Student: The target is an SCP2 domain-containing protein: MGQATEQFFAALPRRAPAVLRGPTDGTLQIDLTTGNRTEHWYVELAPGSAQVSREQRPAEATFTVGADLFEELADGRESALAAVFRNEATLSGNVLLFLLFRRFFPDPPGTRDPREVAREVVREQAGRSE

The starting nanobody, numbered sequentially along its chain, is: QLQLVESGGGLVQAGGSMRLSCAASGSISNYLVGWHRQAPGKQRELVAAIINEGLLGDDSVKGRFTISRDNTKNTVYLQMNSLKVEDTAVYYCARSQRKYTWDWAYWGQGTQVTVSS

Structure prediction before any mutation:
């Protein structure tokens, strides 16, 4: 496990008040793979709060990615959404929770603001008609 | 059972534009709908996705592709501009199984896009 990965998870509780400004709560499982081994990170998101543990538990969303690639995400050298689009990472479950969680990643150069994308999706779920 | 039918593919010159259509036999409201592509010898990849009016895009196409939907029909479009030879692929429309969920379950048969230099 790389240093950026450890720092990323250790910082979630401290960063949550600034990142998690809305009412959404939920659970994510982050699975980091190395060969045939998987490390599990369980994240509980709530307004202003992110709690992290090493347990494997059922979650509303699951993000699976190689440990080396996650280190790049944590360093801002790659984009989490782009990795999912290219099948370099796997997402399952609630898409809104993933969009909210990715706000914790630093933005790679030239990427769109993930907060703007997440705000658009959240507004639509809140019943705004088209 | 939900059916998705793609149309609009064909041969186009590099630098050109093309619009793909995906007609759904049922509701797409509150579902994730996406355009995927698979080039020869490559794994299928998601190119653009939409959930209601929220757009999701990959930086690899860098604003050249725009996904949209027709609110009076169950139809989703992919506008492709500034096409390059590497955009040559079979393009598939897909919808999630559950609302607001990343679980691609319904797939069209695909439409071929060929970009010539």
């Amino acid at each position: 496990m790389g240093q950026a990965t450890e720092q990323f998870f250790a910082a979630l509780p401290r960063r949550a008040p600034a990142v998690l400004r809305g009412p959404t709560d939920g659970t994510l499982q982050i699975d980091l793979t190395t060969g045939n081994r998987t490390e599990h990170w369980y994240v509980e998101l709530a307004p202003g709060s992110a709690q992290v543990s090493r347990e494997q538990r059922p979650a509303e969303a699951t993000f699976t990615v190689g440990a080396d690639l996650f280190e790049e995400l944590a360093d801002g050298r790659e984009s989490a959404l782009a990795a999912v689009f290219r099948n370099e990472a796997t997402l399952s479950g609630n898409v809104l929770l993933f969009l909210l969680f990715r706000r914790f990643f630093p933005d790679p150069p030239g990427t769109r603001d993930p907060r703007e994308v997440a705000r658009e999706v959240v507004r639509e779920q809140a019943g705004r008609s088209e | 059972q939900l059916q998705l039918v793609e149309s609009g593919g064909g041969l186009v010159q590099a630098g050109g534009s093309m619009r793909l259509s995906c007609a759904a036999s049922g509701s797409i409201s509150n579902y994730l709908v996406g355009w995927h592509r698979q080039a020869p010898g490559k794994q299928r990849e998601l190119v653009a996705a939409i959930i209601n009016e929220g757009l999701l895009g990959d930086d690899s196409v860098k604003g050249r592709f725009t996904i949209s939907r027709d609110n009076t029909k169950n139809t989703v479009y992919l506008q492709m501009n500034s096409l390059k030879v590497e955009d040559t692929a079979v393009y598939y429309c897909a919808r999630s199984q559950r609302k607001y969920t990343w679980d691609w379950a319904y797939w069209g048969q695909g439409t071929q896009v060929t970009v010539s230099s």

All structures and binding changes here are computed predictions, not measurements.

Does W102L in the binder improve complementarity with the target?

Tutor: No, predicted binding worsens greatly. Trp102 in CDR3 rests against the target's Val84, Leu91 and Val95 and forms a backbone hydrogen bond with its Gly93. With leucine, the binder cannot be placed reliably. The smaller side chain probably covers too little of this hydrophobic patch.

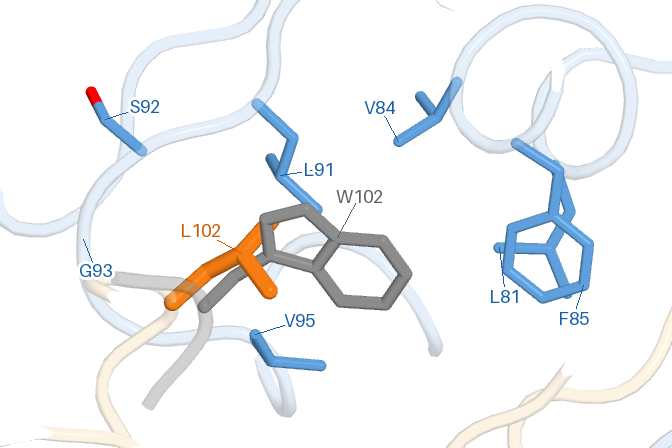
W102L near target Val84, Leu91, Gly93 and Val95, with the old side chain gray, the new one orange and target residues blue. Throughout, dashed lines are the polar contacts of just the one model drawn; only those that persist from model to model count as bonds in the text.

Student: What verdict would you give G54Y?

Tutor: Favourable; predicted binding goes up. Gly54 in CDR2 has no consistent contact, whereas tyrosine reaches the target's Leu96, Leu99 and Arg123. Covering exposed leucine surface plausibly explains the gain. This variant becomes the working design.

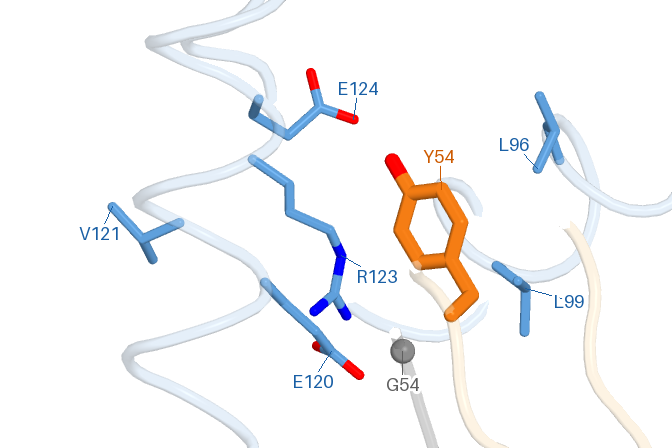
G54Y with target Leu96, Leu99 and Arg123.

Student: Would you estimate that adding G57Y strengthens, weakens or preserves binding?

Tutor: It strengthens it, by this prediction, and is kept. Like glycine, this CDR2 tyrosine only grazes the target's Phe85. Elsewhere, binder Ile51 gains contact with target Leu96 and binder Trp102 with Phe85, while target Gly93 loses its contact with binder Thr101 and its hydrogen bond to Trp102. The benefit may be indirect, through a less flexible loop.

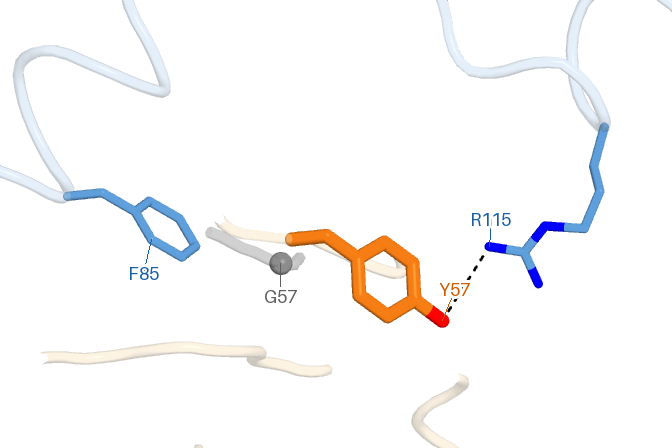
G57Y with target Phe85 and Arg115.

Student: Is the L56D variant a weaker or stronger partner?

Tutor: Much weaker, the prediction suggests. Leu56 in CDR2 nestles among the target's Leu81, Phe85 and Leu99, and aspartate leaves no dependable binding arrangement. Burying a charge among those nonpolar side chains is likely to be costly.

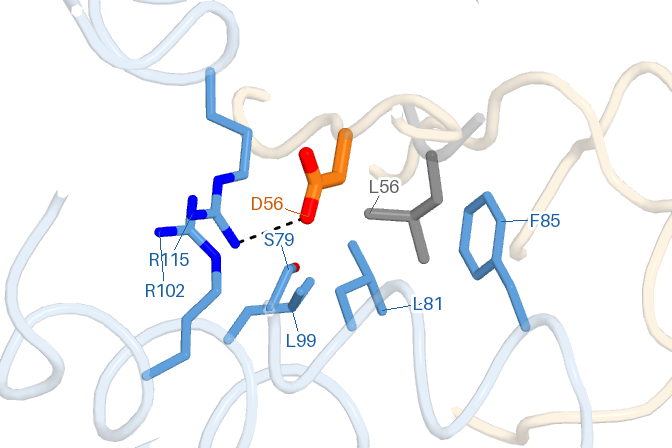
L56D with target Leu81, Phe85 and Leu99.

Student: True or false: W102L, now alongside both new tyrosines, would outperform the working design.

Tutor: False, it is predicted to fall far short. Trp102 lies against the target's Val84, Phe85, Leu91 and Val95, while leucine only brushes the valines. New contacts from binder Tyr100 to target Asn94 and binder Thr101 to target Gly93 apparently cannot compensate.

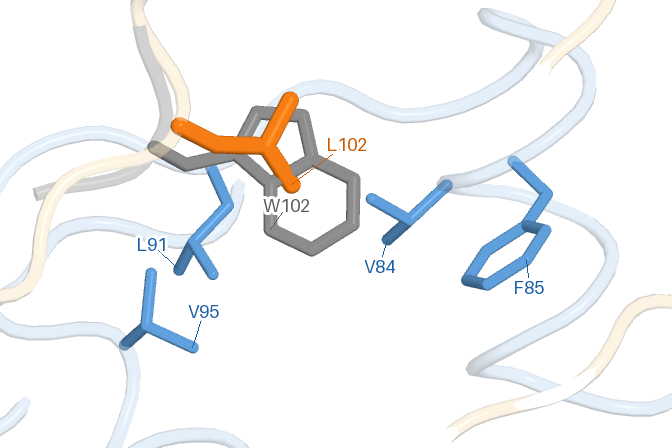
W102L with target Val84, Phe85, Leu91 and Val95.

Student: Does W102Y improve complementarity at the interface?

Tutor: Yes, modelled binding improves. Tyrosine keeps the contacts with target Val84, Leu91 and Val95, gives up Phe85 and restores the backbone hydrogen bond with Gly93. Its smaller ring may cover the patch while letting the backbones meet. The working design now carries G54Y, G57Y and W102Y.

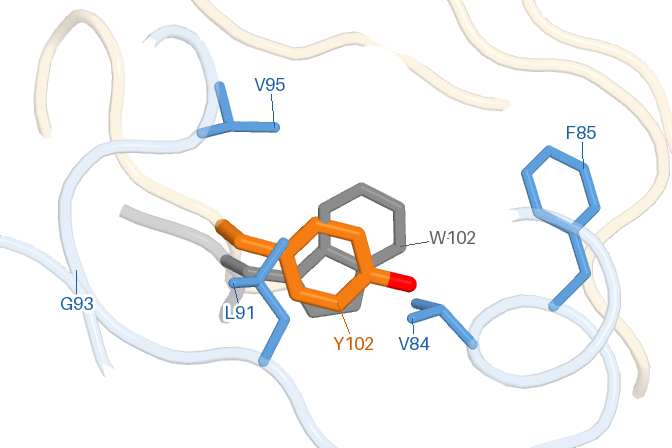
W102Y with target Val84, Leu91, Gly93 and Val95.

Student: What is your verdict on L55P?

Tutor: Unfavourable; predicted binding drops sharply. Neither residue at this CDR2 position steadily touches the target, but binder Ile51 loses a contact it now makes with target Val95. Proline restricts the backbone and lacks an amide hydrogen, so it may distort the loop.

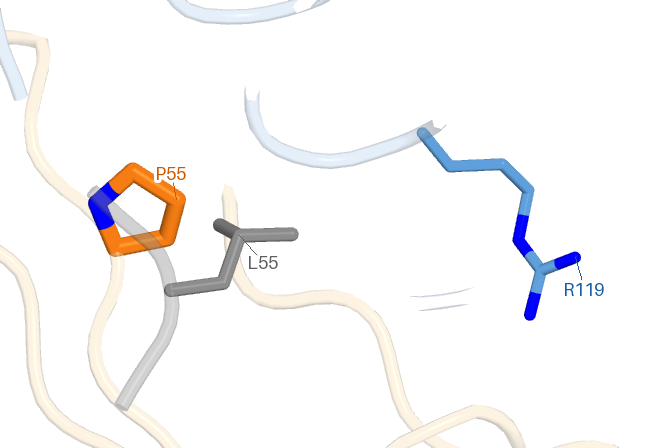
L55P with target Arg119.

Student: What is your best estimate of how E53G affects binding?

Tutor: It roughly preserves it, by this prediction. Glu53 in CDR2 has no lasting contact, while the glycine backbone forms a hydrogen bond to target Arg123. Added flexibility may offset that bond. The working design keeps Glu53.

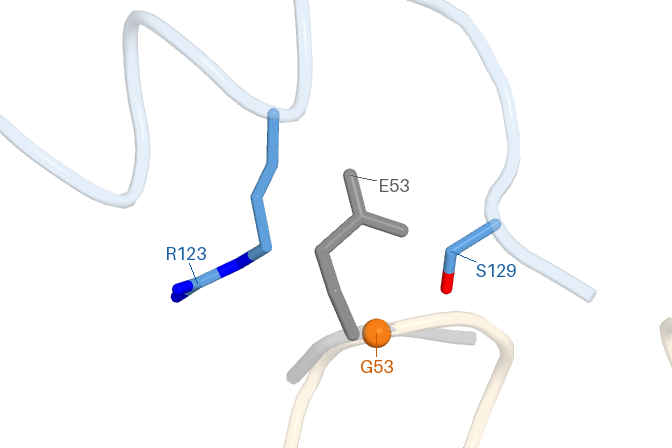
E53G with target Arg123 and Ser129.

Student: Does Y100N make a weaker or stronger partner?

Tutor: Apparently neither, as modelled, so Tyr100 stays in CDR3. Asparagine retains the backbone hydrogen bond with target Val95 and the contact with Leu96. The binder shifts: its Arg44 and Leu46 gain hydrogen bonds to target Asn87 and Phe85, respectively, and its Asp58 forms a salt bridge with target Arg86, while its Ile51 leaves Val95. These changes bring no net gain.

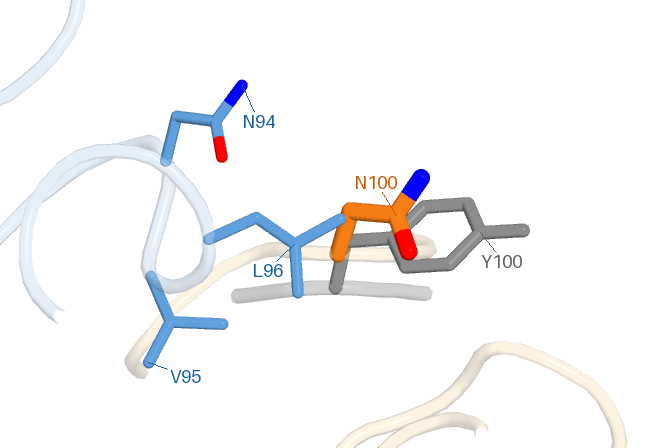
Y100N with target Asn94, Val95 and Leu96.

Student: True or false: Y57V would outperform the working design.

Tutor: False, it is expected to underperform. Tyr57 lightly touches the target's Leu81 and Phe85, and valine skims only Phe85. Such marginal contacts do not clearly explain the loss.

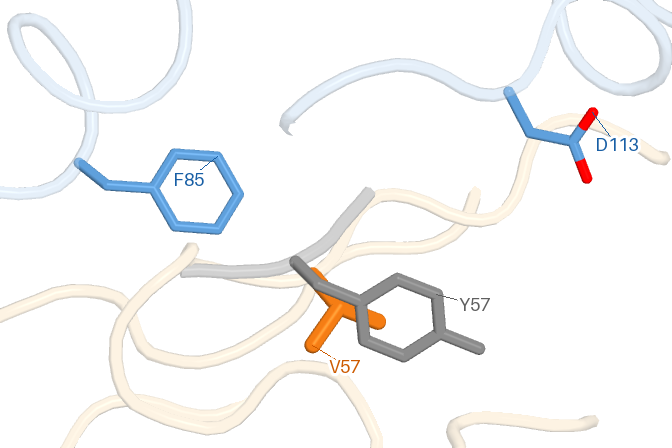
Y57V with target Phe85 and Asp113.

Student: Does L55G improve the fit to the target?

Tutor: No, computed binding becomes far worse. Position 55 has no stable contact before or after, yet binder Ile51 again loses target Val95. Since both flexible glycine and rigid proline do this, leucine may support the shape of CDR2.

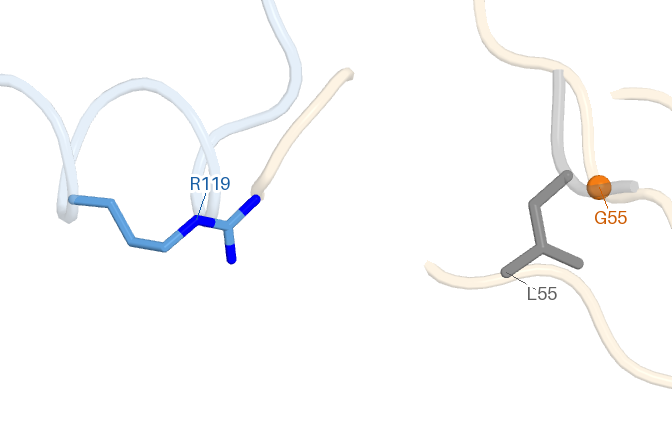
L55G with target Arg119.

Student: How would you judge Y54D?

Tutor: Neutral; predicted binding is about flat, and Tyr54 stays. In the working design, tyrosine meets the target's Leu96 and Leu99, and aspartate keeps only Leu99. The earlier gain over glycine may therefore reflect reaching Leu99 or steadying the loop, with no need for a ring.

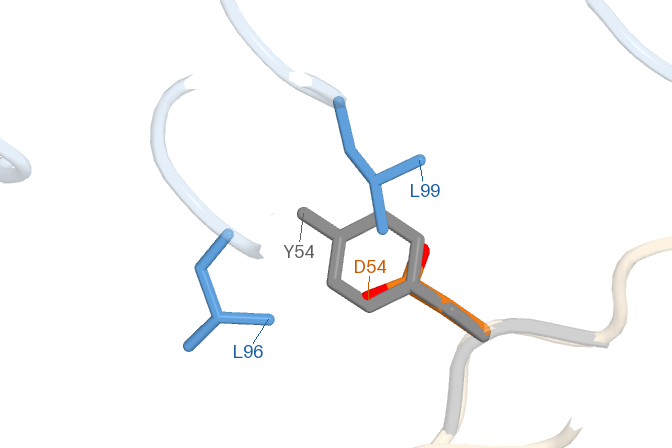
Y54D with target Leu96 and Leu99, the old binder overlaid on the new pose.

Student: Would you expect D58W to strengthen, weaken or preserve binding?

Tutor: It weakens it greatly, by this prediction. Asp58 in CDR2 sits against the target's Phe85. Tryptophan touches both Phe85 and neighbouring Arg86, but the binder moves, perhaps because the bulky ring does not fit the previous arrangement.

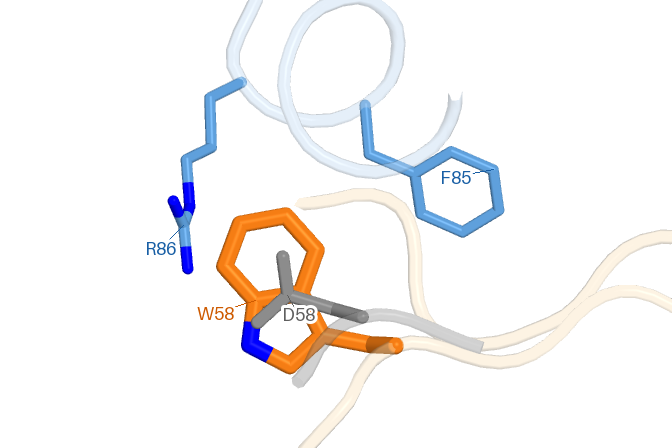
D58W with target Phe85 and Arg86.

Student: Is the L56I variant a weaker or stronger partner?

Tutor: Far weaker, as modelled. Both residues contact the target's Leu81, Phe85 and Leu99, so the contacts alone do not explain it. Isoleucine branches closer to the backbone, and the site may depend on shape as well as hydrophobicity.

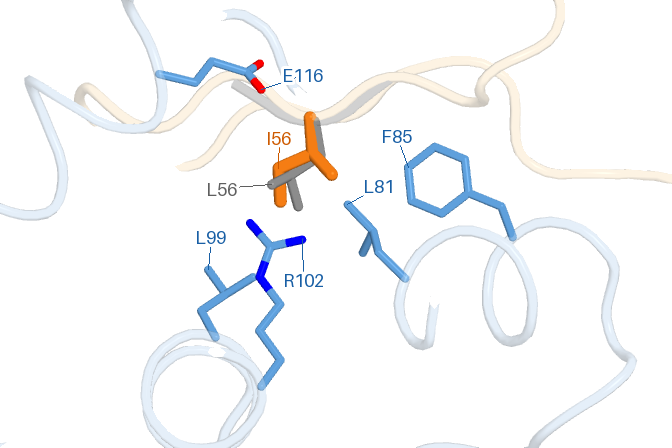
L56I with target Leu81, Phe85 and Leu99.

Student: True or false: Y100F would outperform the working design.

Tutor: False, the two are predicted to roughly tie, so Tyr100 remains. Phenylalanine keeps the backbone hydrogen bond with target Val95 and still leans on Leu96. As with asparagine, this suggests the backbone matters more here than the exact side chain.

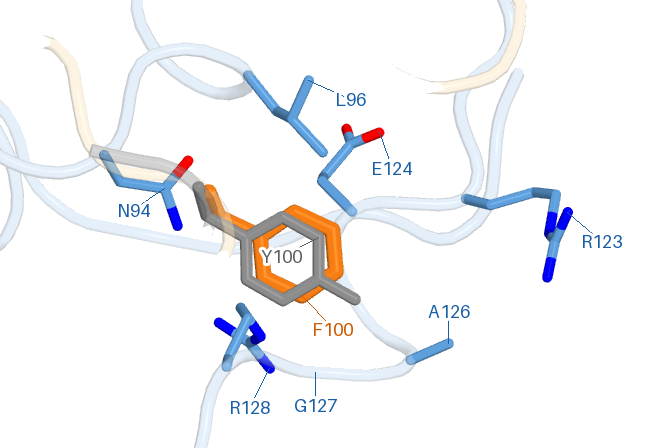
Y100F with target Asn94, Leu96 and Arg123.

Student: Does D58I improve complementarity with the target?

Tutor: No, predicted binding worsens. Isoleucine contacts target Phe85 just as aspartate does, leaving the cause unclear. Taken with tryptophan, it suggests that a small, acidic residue is better suited near the target's Arg86.

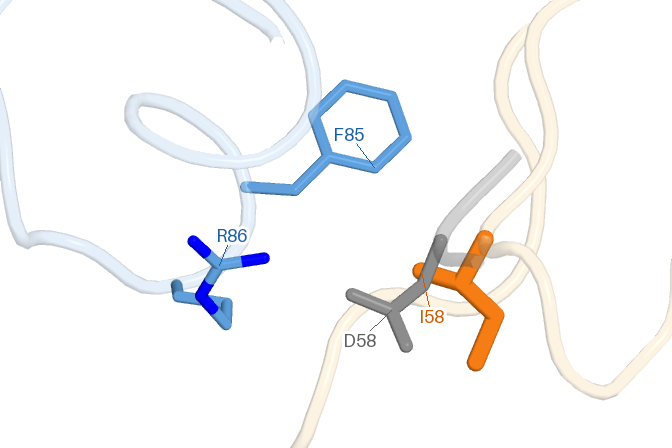
D58I with target Phe85 and Arg86.

Student: What verdict would you give Y57K?

Tutor: Unfavourable; computed binding falls steeply. Lysine trades light contacts with target Leu81 and Phe85 for a salt bridge to target Glu116. The binder shifts, its Arg44 and Leu46 gaining hydrogen bonds to target Asn87 and Phe85 while its Ile51 loses target Leu96. The charge pair may draw CDR2 away from a better hydrophobic fit.

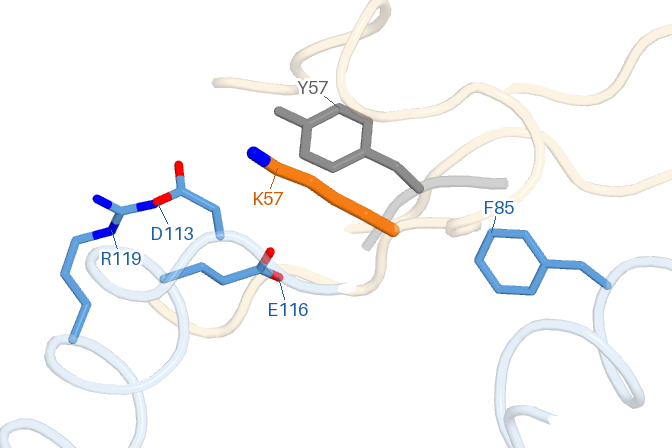
Y57K with target Phe85, Asp113, Glu116 and Arg119.

Student: Which design is best overall?

Tutor: The one carrying G54Y, G57Y and W102Y. It is predicted to bind far better than the start, with a confidently modelled interface. Its sequence is: QLQLVESGGGLVQAGGSMRLSCAASGSISNYLVGWHRQAPGKQRELVAAIINEYLLYDDSVKGRFTISRDNTKNTVYLQMNSLKVEDTAVYYCARSQRKYTYDWAYWGQGTQVTVSS

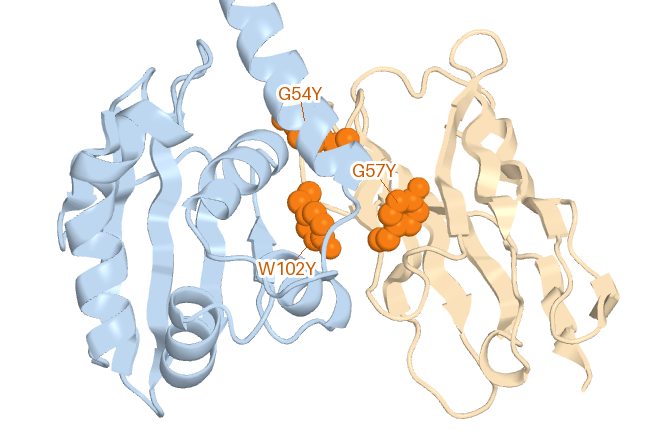
The final complex, with the target pale blue, the binder pale orange and side chains that differ from the start as orange spheres.

Student: What does this target want from a binder?

Tutor: The predictions favour close coverage of its hydrophobic surface, together with backbone hydrogen bonds. In CDR3, position 102 prefers an aromatic ring against target Val84, Leu91 and Val95, with tyrosine the best of those tried. The backbones of binder residues 100 and 102 pair with target Val95 and Gly93, and position 100 accepts tyrosine, phenylalanine or asparagine.

In CDR2, they favour leucine specifically at 56, against target Leu81, Phe85 and Leu99. Binder Ile51 covers target Val95 and Leu96, while binder Asp58 and framework Leu46 meet Phe85. Tyrosine or aspartate serves at 54, and the binder's Leu55 and Tyr57 are preferred despite little direct contact.

They disfavour leucine at 102, aspartate or isoleucine at 56, glycine or proline at 55, glycine, valine or lysine at 57, and bulky hydrophobic residues at 58. An extra hydrogen bond or salt bridge does not by itself ensure better predicted binding.